# A nanobody interface on an ArsR/SmtB family regulator

The site on this Ligilactobacillus metalloregulator, an ArsR/SmtB family transcription factor, posed a problem of mixed chemistry. A small hydrophobic patch lay among amides, hydroxyls and carboxylates, so a binder had to cover nonpolar surface while supplying partners for the polar groups it shielded from water. Every gain, loss and neutral effect described here is a computational estimate, and the structures were likewise computed rather than measured.

Target sequence: MTIELLQKDQERAKIFKALSEVKRIEIIRYLYQSKSVHSCGDIETSLNMSKSNRSYHLKILQEVNLINVERQGQFKIISINEQPFHEFLPGFLESL

Starting nanobody (VHH): QVQLQESGGGLVQPGGSLRLSCAASGSISSIKAYGWYRQTPGNQRELVATIISRNRTDYADSLKGRFTISRENAENTVYLQMNSLKPEDTAIYYCKYLEIRRYGGNEHYWGQGTQVTVSS

Predicted structure:
């Protein structure tokens, strides 16, 4: 196994683990389908999630670079990062 | 390339008002958020106000009621209305633009700054 192949398979494994939860798939679908800027509060309201549950899932998605989190004042602005999906899971976002 | 140009700064007496503008130039088609920051000598930039695309605003606690951030519906200009100005508001004011990208991560853009001086 080449060093490059091992590194890609390690990244695939991290992404699969992050997506192995229905709630995190719901978050990704919501962000992918939306054209608006979203805060953490939007996710809580739109997906009926508690603050702690939302923070837990967003942290997991952020750690594997599937979302971007930007703080601006009191707002945490959440957006999808499409690059890893197109690189490692072609067609996945379009299937949602 | 997005470039930001602030205007509207200057010298004003205590109790006076100023309106800052920030105009963005370049090709912009992405979802975005705006902010105003200020900086005094020897200190880090501090947030003054922020606005995201759904008319959601936030202000530094000490500035509530005196400053108002707004944006034009046609989107390339953000404003800061500053009322009841005090000498401690003297600073360089910077606008900031956050561009949400579908690929390659989000982009941050800063203006060059405009000086606001509040002095009797």
């Amino acid at each position: 196994m080449t060093i490059e192949l091992l590194q890609k398979d390690q990244e695939r494994a991290k992404i699969f683990k992050a997506l192995s939860e229905v709630k995190r798939i719901e978050i990704i679908r919501y962000l992918y389908q939306s054209k608006s800027v979203h805060s953490c509060g939007d996710i809580e309201t739109s997906l009926n999630m508690s603050k702690s549950n939302r923070s837990y899932h967003l942290k997991i998605l952020q750690e594997v670079n599937l979302i971007n989190v930007e703080r601006q004042g009191q707002f945490k602005i959440i957006s999808i990062n499409e690059q890893p999906f197109h690189e490692f899971l072609p067609g996945f976002l379009e299937s949602l | 390339q997005v470039q930001l140009q602030e205007s509207g700064g200057g010298l004003v007496q205590p109790g006076g008002s100023l309106r800052l503008s920030c105009a963005a130039s370049g090709s912009i088609s992405s979802i975005k958020a705006y902010g105003w920051y200020r900086q005094t000598p020897g200190n880090q930039r501090e947030l003054v106000a922020t606005i995201i695309s759904r008319n959601r605003t936030d202000y530094a606690d000490s500035l509530k009621g005196r400053f108002t951030i707004s944006r034009e519906n046609a989107e390339n200009t953000v404003y800061l209305q500053m009322n009841s100005l005090k000498p401690e508001d003297t600073a360089i004011y910077y606008c900031k633009y956050l561009e949400i990208r579908r690929y390659g991560g989000n982009e941050h853009y800063w203006g060059q700054g405009t000086q606001v001086t509040v002095s009797s």

Residues are numbered sequentially along each chain, without an antibody numbering scheme. In the starting model, the nanobody's CDR2 covered target V37, F75 and I77, CDR1 lay against target K35, V37 and Q72, and CDR3 reached from target N68 and E70 to E82 and H86. Mutations were all in the nanobody, and each design was compared with the parent sequence, the best design up to that point.

## The hydrophobic patch and its neighbouring glutamines

The first design carried I52->F/I100->N. Nanobody I52 had rested on target V37, F75 and I77, while I100 had only grazed target V37, I77 and S79. Predicted affinity decreased sharply, and the complex could not be modelled reliably. The phenyl ring may have been too bulky for the patch, or the amide poorly suited to its partly nonpolar surroundings, but the effects were not separated.

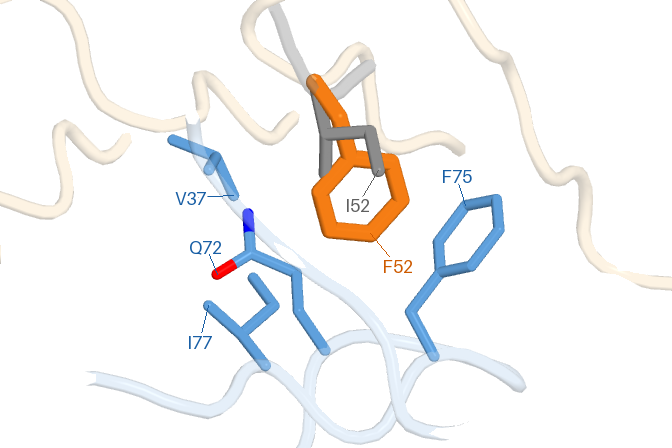
I52->F overlaid on the parent pose near target V37, Q72, F75 and I77, with the old side chain in gray, the new one in orange and target residues in blue. Throughout, dashed lines are the polar contacts of just the one model drawn; some don't hold up in repeat predictions, and the text doesn't count them.

G35->R replaced a CDR1 glycine that had made marginal contact with target Q72. The modelled interaction became much weaker, with no dependable binding geometry. A long, charged side chain probably could not fit where glycine had sat.

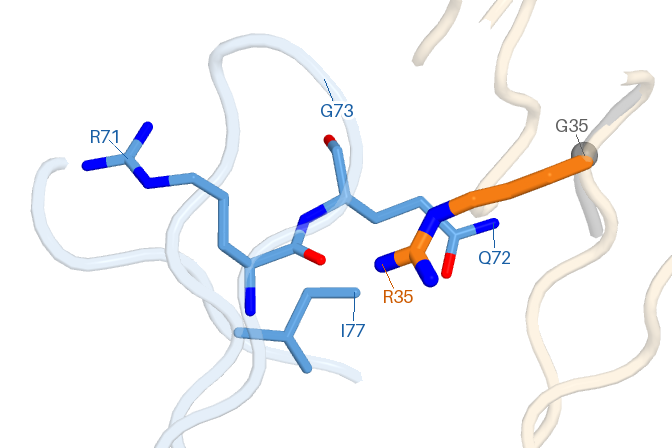
G35->R superimposed on the parent pose beside target R71, Q72, G73 and I77.

In T50->H/T57->Y, the first threonine had hydrogen-bonded to target Q72 and lain against Q72 and F75, whereas the second had only brushed F75. Predicted affinity decreased. The nanobody's placement was uncertain, so crowding by the larger rings was only a possible explanation.

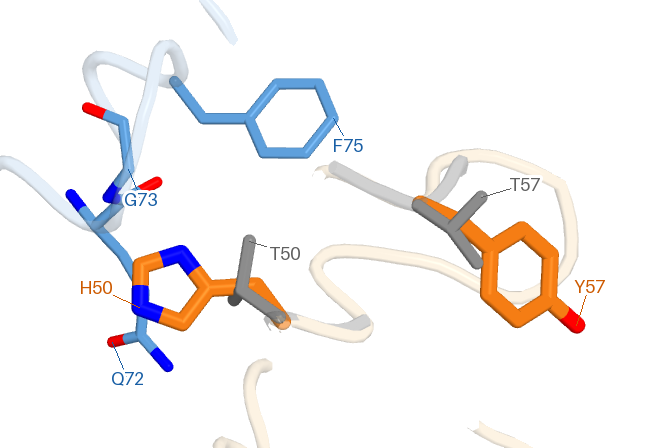
T50->H/T57->Y laid onto the parent pose with target Q72, G73 and F75.

A33->V/D58->S changed an alanine in light contact with target Q72 and I77, and an aspartate that had lain against target Q74 and F75 and hydrogen-bonded to the Q74 backbone. The modelled interaction got stronger, and this design became the parent sequence. Nanobody V33 packed against target V37 and Q72, while S58 kept the aspartate's packing without its hydrogen bond. Target Q72 exchanged its hydrogen bonds with nanobody Y34 and T50 for bonding with K96. Fuller nonpolar packing, removal of a partly buried charge, or both could have accounted for the gain.

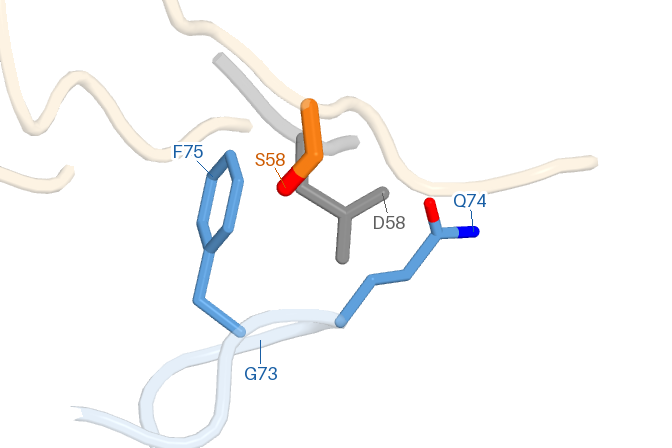
D58->S beside target G73, Q74 and F75.

## The acidic flanks and the approach to F75

R56->Y/N106->R altered polar contacts on either side of the patch. Nanobody R56 had formed a salt bridge with target D42 and hydrogen bonds to S39 and the V37 backbone, and nanobody N106 had hydrogen-bonded to target E70. A large decrease in predicted affinity followed, and no credible complex emerged. Tyrosine cannot replace arginine's charge pairing, which may have contributed, although arginine at 106 could also have been too long for its site.

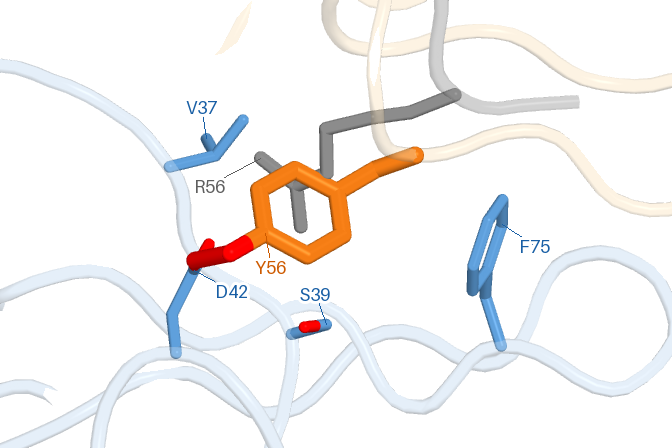
R56->Y with target V37, S39, D42 and F75.

The next design was R101->P/Y103->I. Nanobody R101 had skimmed target N68, S79 and I80, while Y103 had lain along target E82, Q83 and H86 and hydrogen-bonded to H86. The modelled interaction weakened. Proline made no persistent contact, isoleucine scarcely reached the tyrosine's former partners, and nanobody I31, L98 and I100 each lost some packing. The target helix seemed to favor a broad aromatic side chain, though proline may also have distorted the loop.

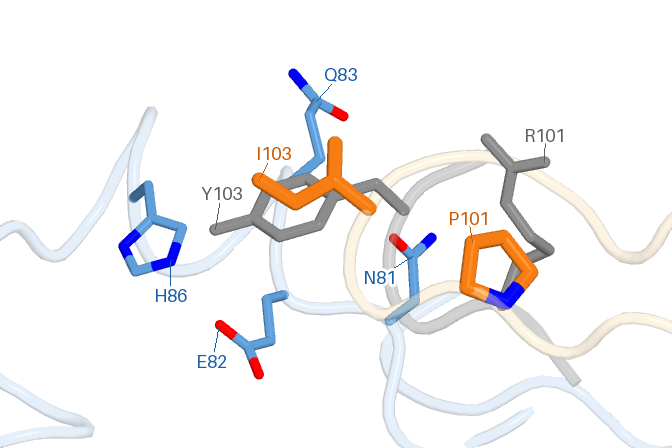
R101->P/Y103->I near target N81, E82, Q83 and H86.

T50->Q/R101->V replaced the threonine resting on target F75 and the arginine loosely adjoining target N68, S79 and I80. Predicted affinity decreased steeply, leaving the binding mode unresolved. Together with the earlier histidine design, this suggested limited room at position 50, but neither mutation there was tested alone.

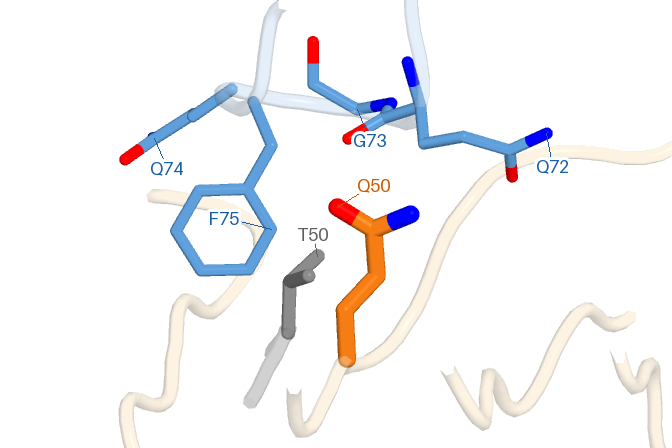
T50->Q among target Q72, G73, Q74 and F75.

## The target loop around V37 and the helix at E82

I31->D/R102->N removed an isoleucine that had contacted target K35 and V37. It also removed an arginine that had packed against target Y32, I80 and E82, hydrogen-bonded to the Y32 and S34 backbones, and held E82 by both a salt bridge and a main-chain hydrogen bond. The result was a weaker modelled interaction. Nanobody D31 met target S36 and V37 and bonded to the V37 backbone. N102 kept the main-chain link and hydrogen-bonded to target E82, but lost the salt bridge and the bonds to Y32 and S34. The new hydrogen bonds apparently did not make up for what the two original residues had supplied.

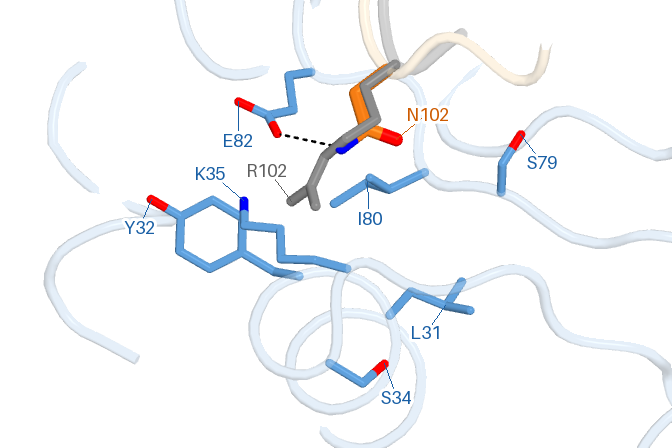
R102->N with target L31, Y32, S34, K35, I80 and E82.

In I31->K/I100->Y, the original isoleucines had touched target K35 and V37, and target I77, respectively. Predicted affinity decreased. Nanobody K31 shifted to target S36 and H38, and Y100 spread over target K35, S36, S79 and I80, hydrogen-bonding to E82. Despite these additions, target V37 lost its packing against nanobody positions 31, 33 and 52, and uncovering it may have outweighed the gains.

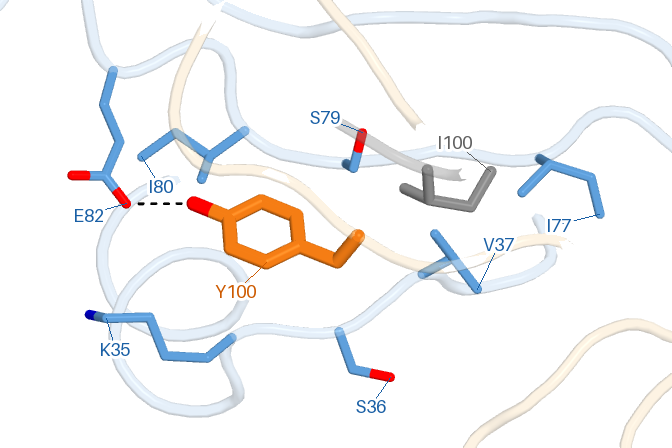
I100->Y among target K35, S36, V37, I77, S79, I80 and E82.

I31->L changed only the branching of the side chain lying against target K35 and V37. Predicted affinity increased, and the mutation was carried forward. Leucine contacted target S36 and V37, while nanobody V33 lost its contact with V37. Leucine's shape may have suited this loop better while keeping V37 under nonpolar cover.

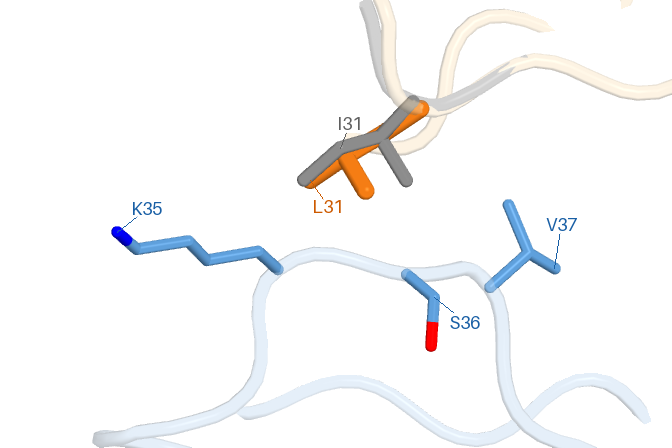
I31->L against target K35, S36 and V37.

G104->P replaced a CDR3 glycine at the edge of target Q83. The modelled interaction got weaker. Proline found no lasting partner, and neighbouring Y103 lost a hydrogen bond to target E82. The loop probably needed a backbone conformation that glycine allowed and proline restricted.

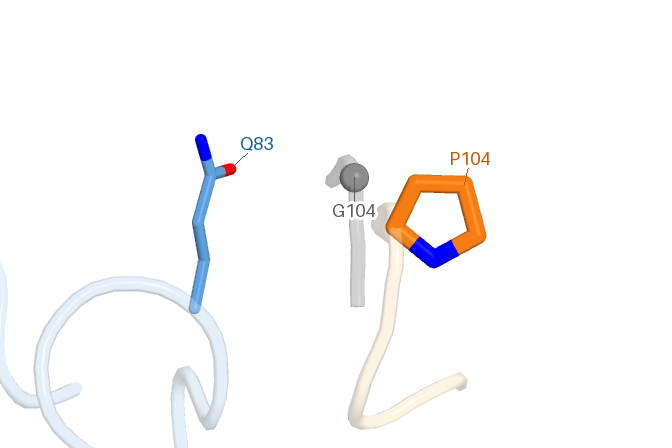
G104->P near target Q83.

## The interface rim and the strand at E70

K32->N/E107->A involved a lysine in faint contact with target V37 and a glutamate with no consistent target contact. The pair strengthened the modelled interaction and entered the parent sequence. Neither new residue engaged the target more closely; elsewhere, nanobody I100 gained packing against target V37, and S58 lost it against target Q74. These contacts did not clearly explain the improvement.

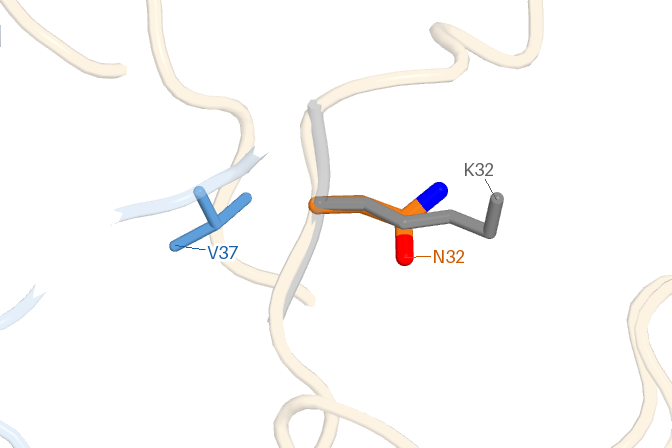
K32->N near target V37.

N106->D converted the amide that had hydrogen-bonded to target E70 into a carboxylate. Predicted affinity decreased greatly, and no trustworthy pose was obtained. Because the side chains are nearly the same size, the likely cause was the replacement of a hydrogen-bond donor with a negative charge facing E70.

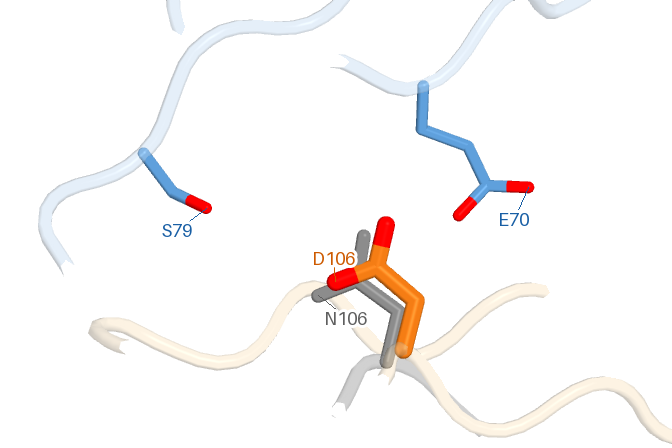
N106->D overlaid on the parent pose beside target E70 and S79.

T57->I altered a residue at the fringe of target F75. Predicted affinity was essentially unchanged, and the parent sequence was retained. Isoleucine remained peripheral, and neighbouring changes may have offset one another: nanobody R56 traded its hydrogen bond to target S39 for packing against F75, and S58 bonded to the target Q74 backbone.

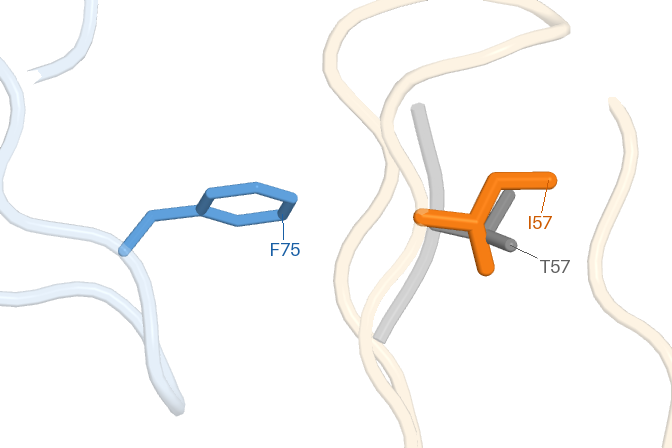
T57->I beside target F75.

I52->L/T57->R changed the same fringe threonine along with the isoleucine covering target V37, F75 and I77. The modelled interaction stayed about as strong, and neither mutation was kept. Leucine covered the same residues, and arginine hardly engaged F75. This suggested that position 52 accepted a similar aliphatic residue and that position 57 contributed little directly.

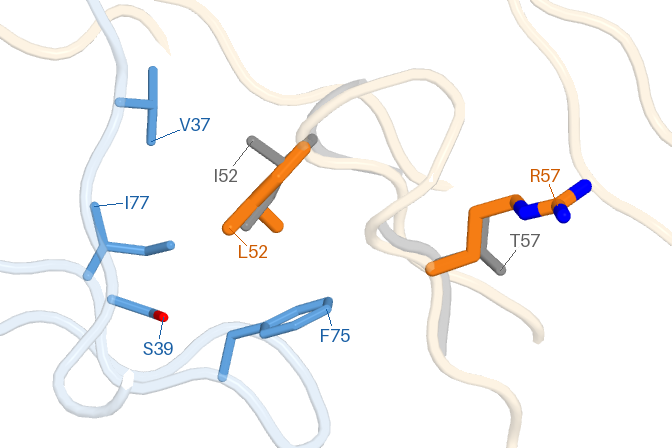
I52->L/T57->R with target V37, S39, F75 and I77.

## The CDR3 tip and the helix bearing H86

Y103->W/G105->P replaced the tyrosine that had lain on target E82, Q83 and H86 and hydrogen-bonded to H86, plus a glycine without a stable target contact. Predicted affinity increased, making this the parent sequence. Tryptophan covered the same helical residues without that hydrogen bond, P105 lightly met target N68, and the nanobody G104 backbone gained a hydrogen bond to N68. Nanobody V33 also gained packing against target I77. The larger ring, a stiffer loop, or both may have compensated for several apparent costs: nanobody I100 left target V37 and I77, K96 lost its bond to target Q72, and R102 approached the like charge of target K35.

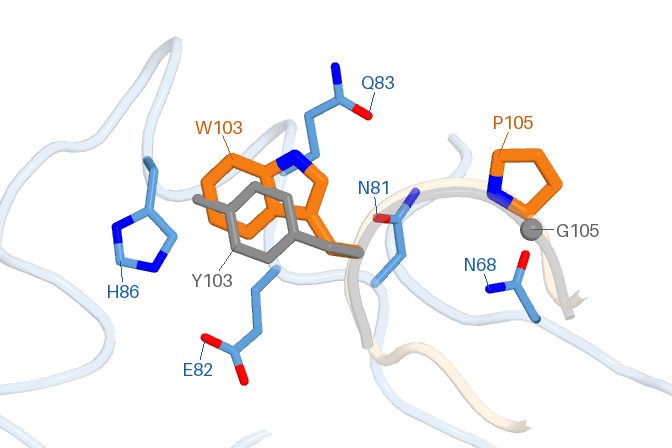
Y103->W/G105->P near target N68, N81, E82, Q83 and H86.

I52->L/W103->G changed the isoleucine on target V37, F75 and I77 and the tryptophan on target E82, Q83 and H86. The modelled interaction became weaker. Glycine only brushed target N81 and Q83, leucine no longer reached target I77, and nanobody G104 lost a backbone hydrogen bond to target N81. Since leucine at 52 had been tolerated earlier, loss of the aromatic ring was the likelier cause.

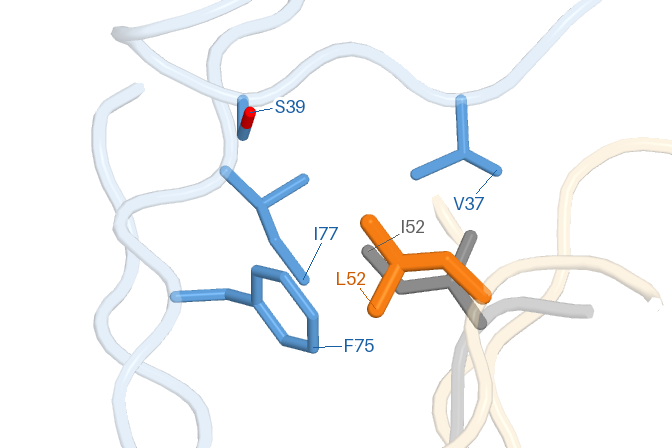
I52->L beside target V37, S39, F75 and I77.

## The assembled interface

The best design overall carried I31->L/K32->N/A33->V/D58->S/Y103->W/G105->P/E107->A. Its predicted affinity was far higher than that of the starting nanobody, and its interface was modelled with confidence.

Final sequence: QVQLQESGGGLVQPGGSLRLSCAASGSISSLNVYGWYRQTPGNQRELVATIISRNRTSYADSLKGRFTISRENAENTVYLQMNSLKPEDTAIYYCKYLEIRRWGPNAHYWGQGTQVTVSS

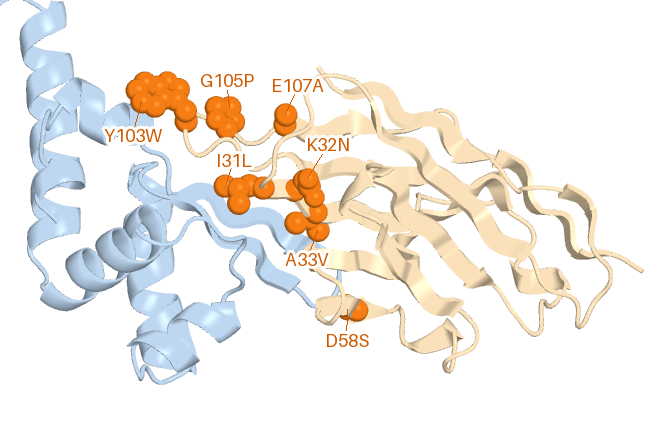
The whole final complex, with the target in pale blue, the nanobody in pale orange and side chains that differ from the start as orange spheres.

Over target V37, F75 and I77, the predictions favored aliphatic residues of moderate size: leucine at nanobody position 31, valine at 33 and isoleucine or leucine at 52, bordered by the small polar T50 and S58. Around that patch, they favored a complementary partner for each contacted carboxylate, with nanobody R56 pairing with target D42, R102 with target E82, and N106 and H108 hydrogen-bonding to target E70. Against the target helix bearing H86, the preferred arrangement was a large aromatic residue at nanobody position 103, followed by glycine and proline.

The clearest changes to avoid, each tested alone, were arginine at nanobody position 35, proline at 104 and aspartate at 106. Paired mutations argued less directly against charge at 31, larger residues at 50 or 52, loss of the arginines at 56 or 102, and loss of the ring at 103. Overall, the predictions favored a binder that covered the hydrophobic patch without crowding it and presented positive charges or hydrogen-bond donors to its acidic surroundings.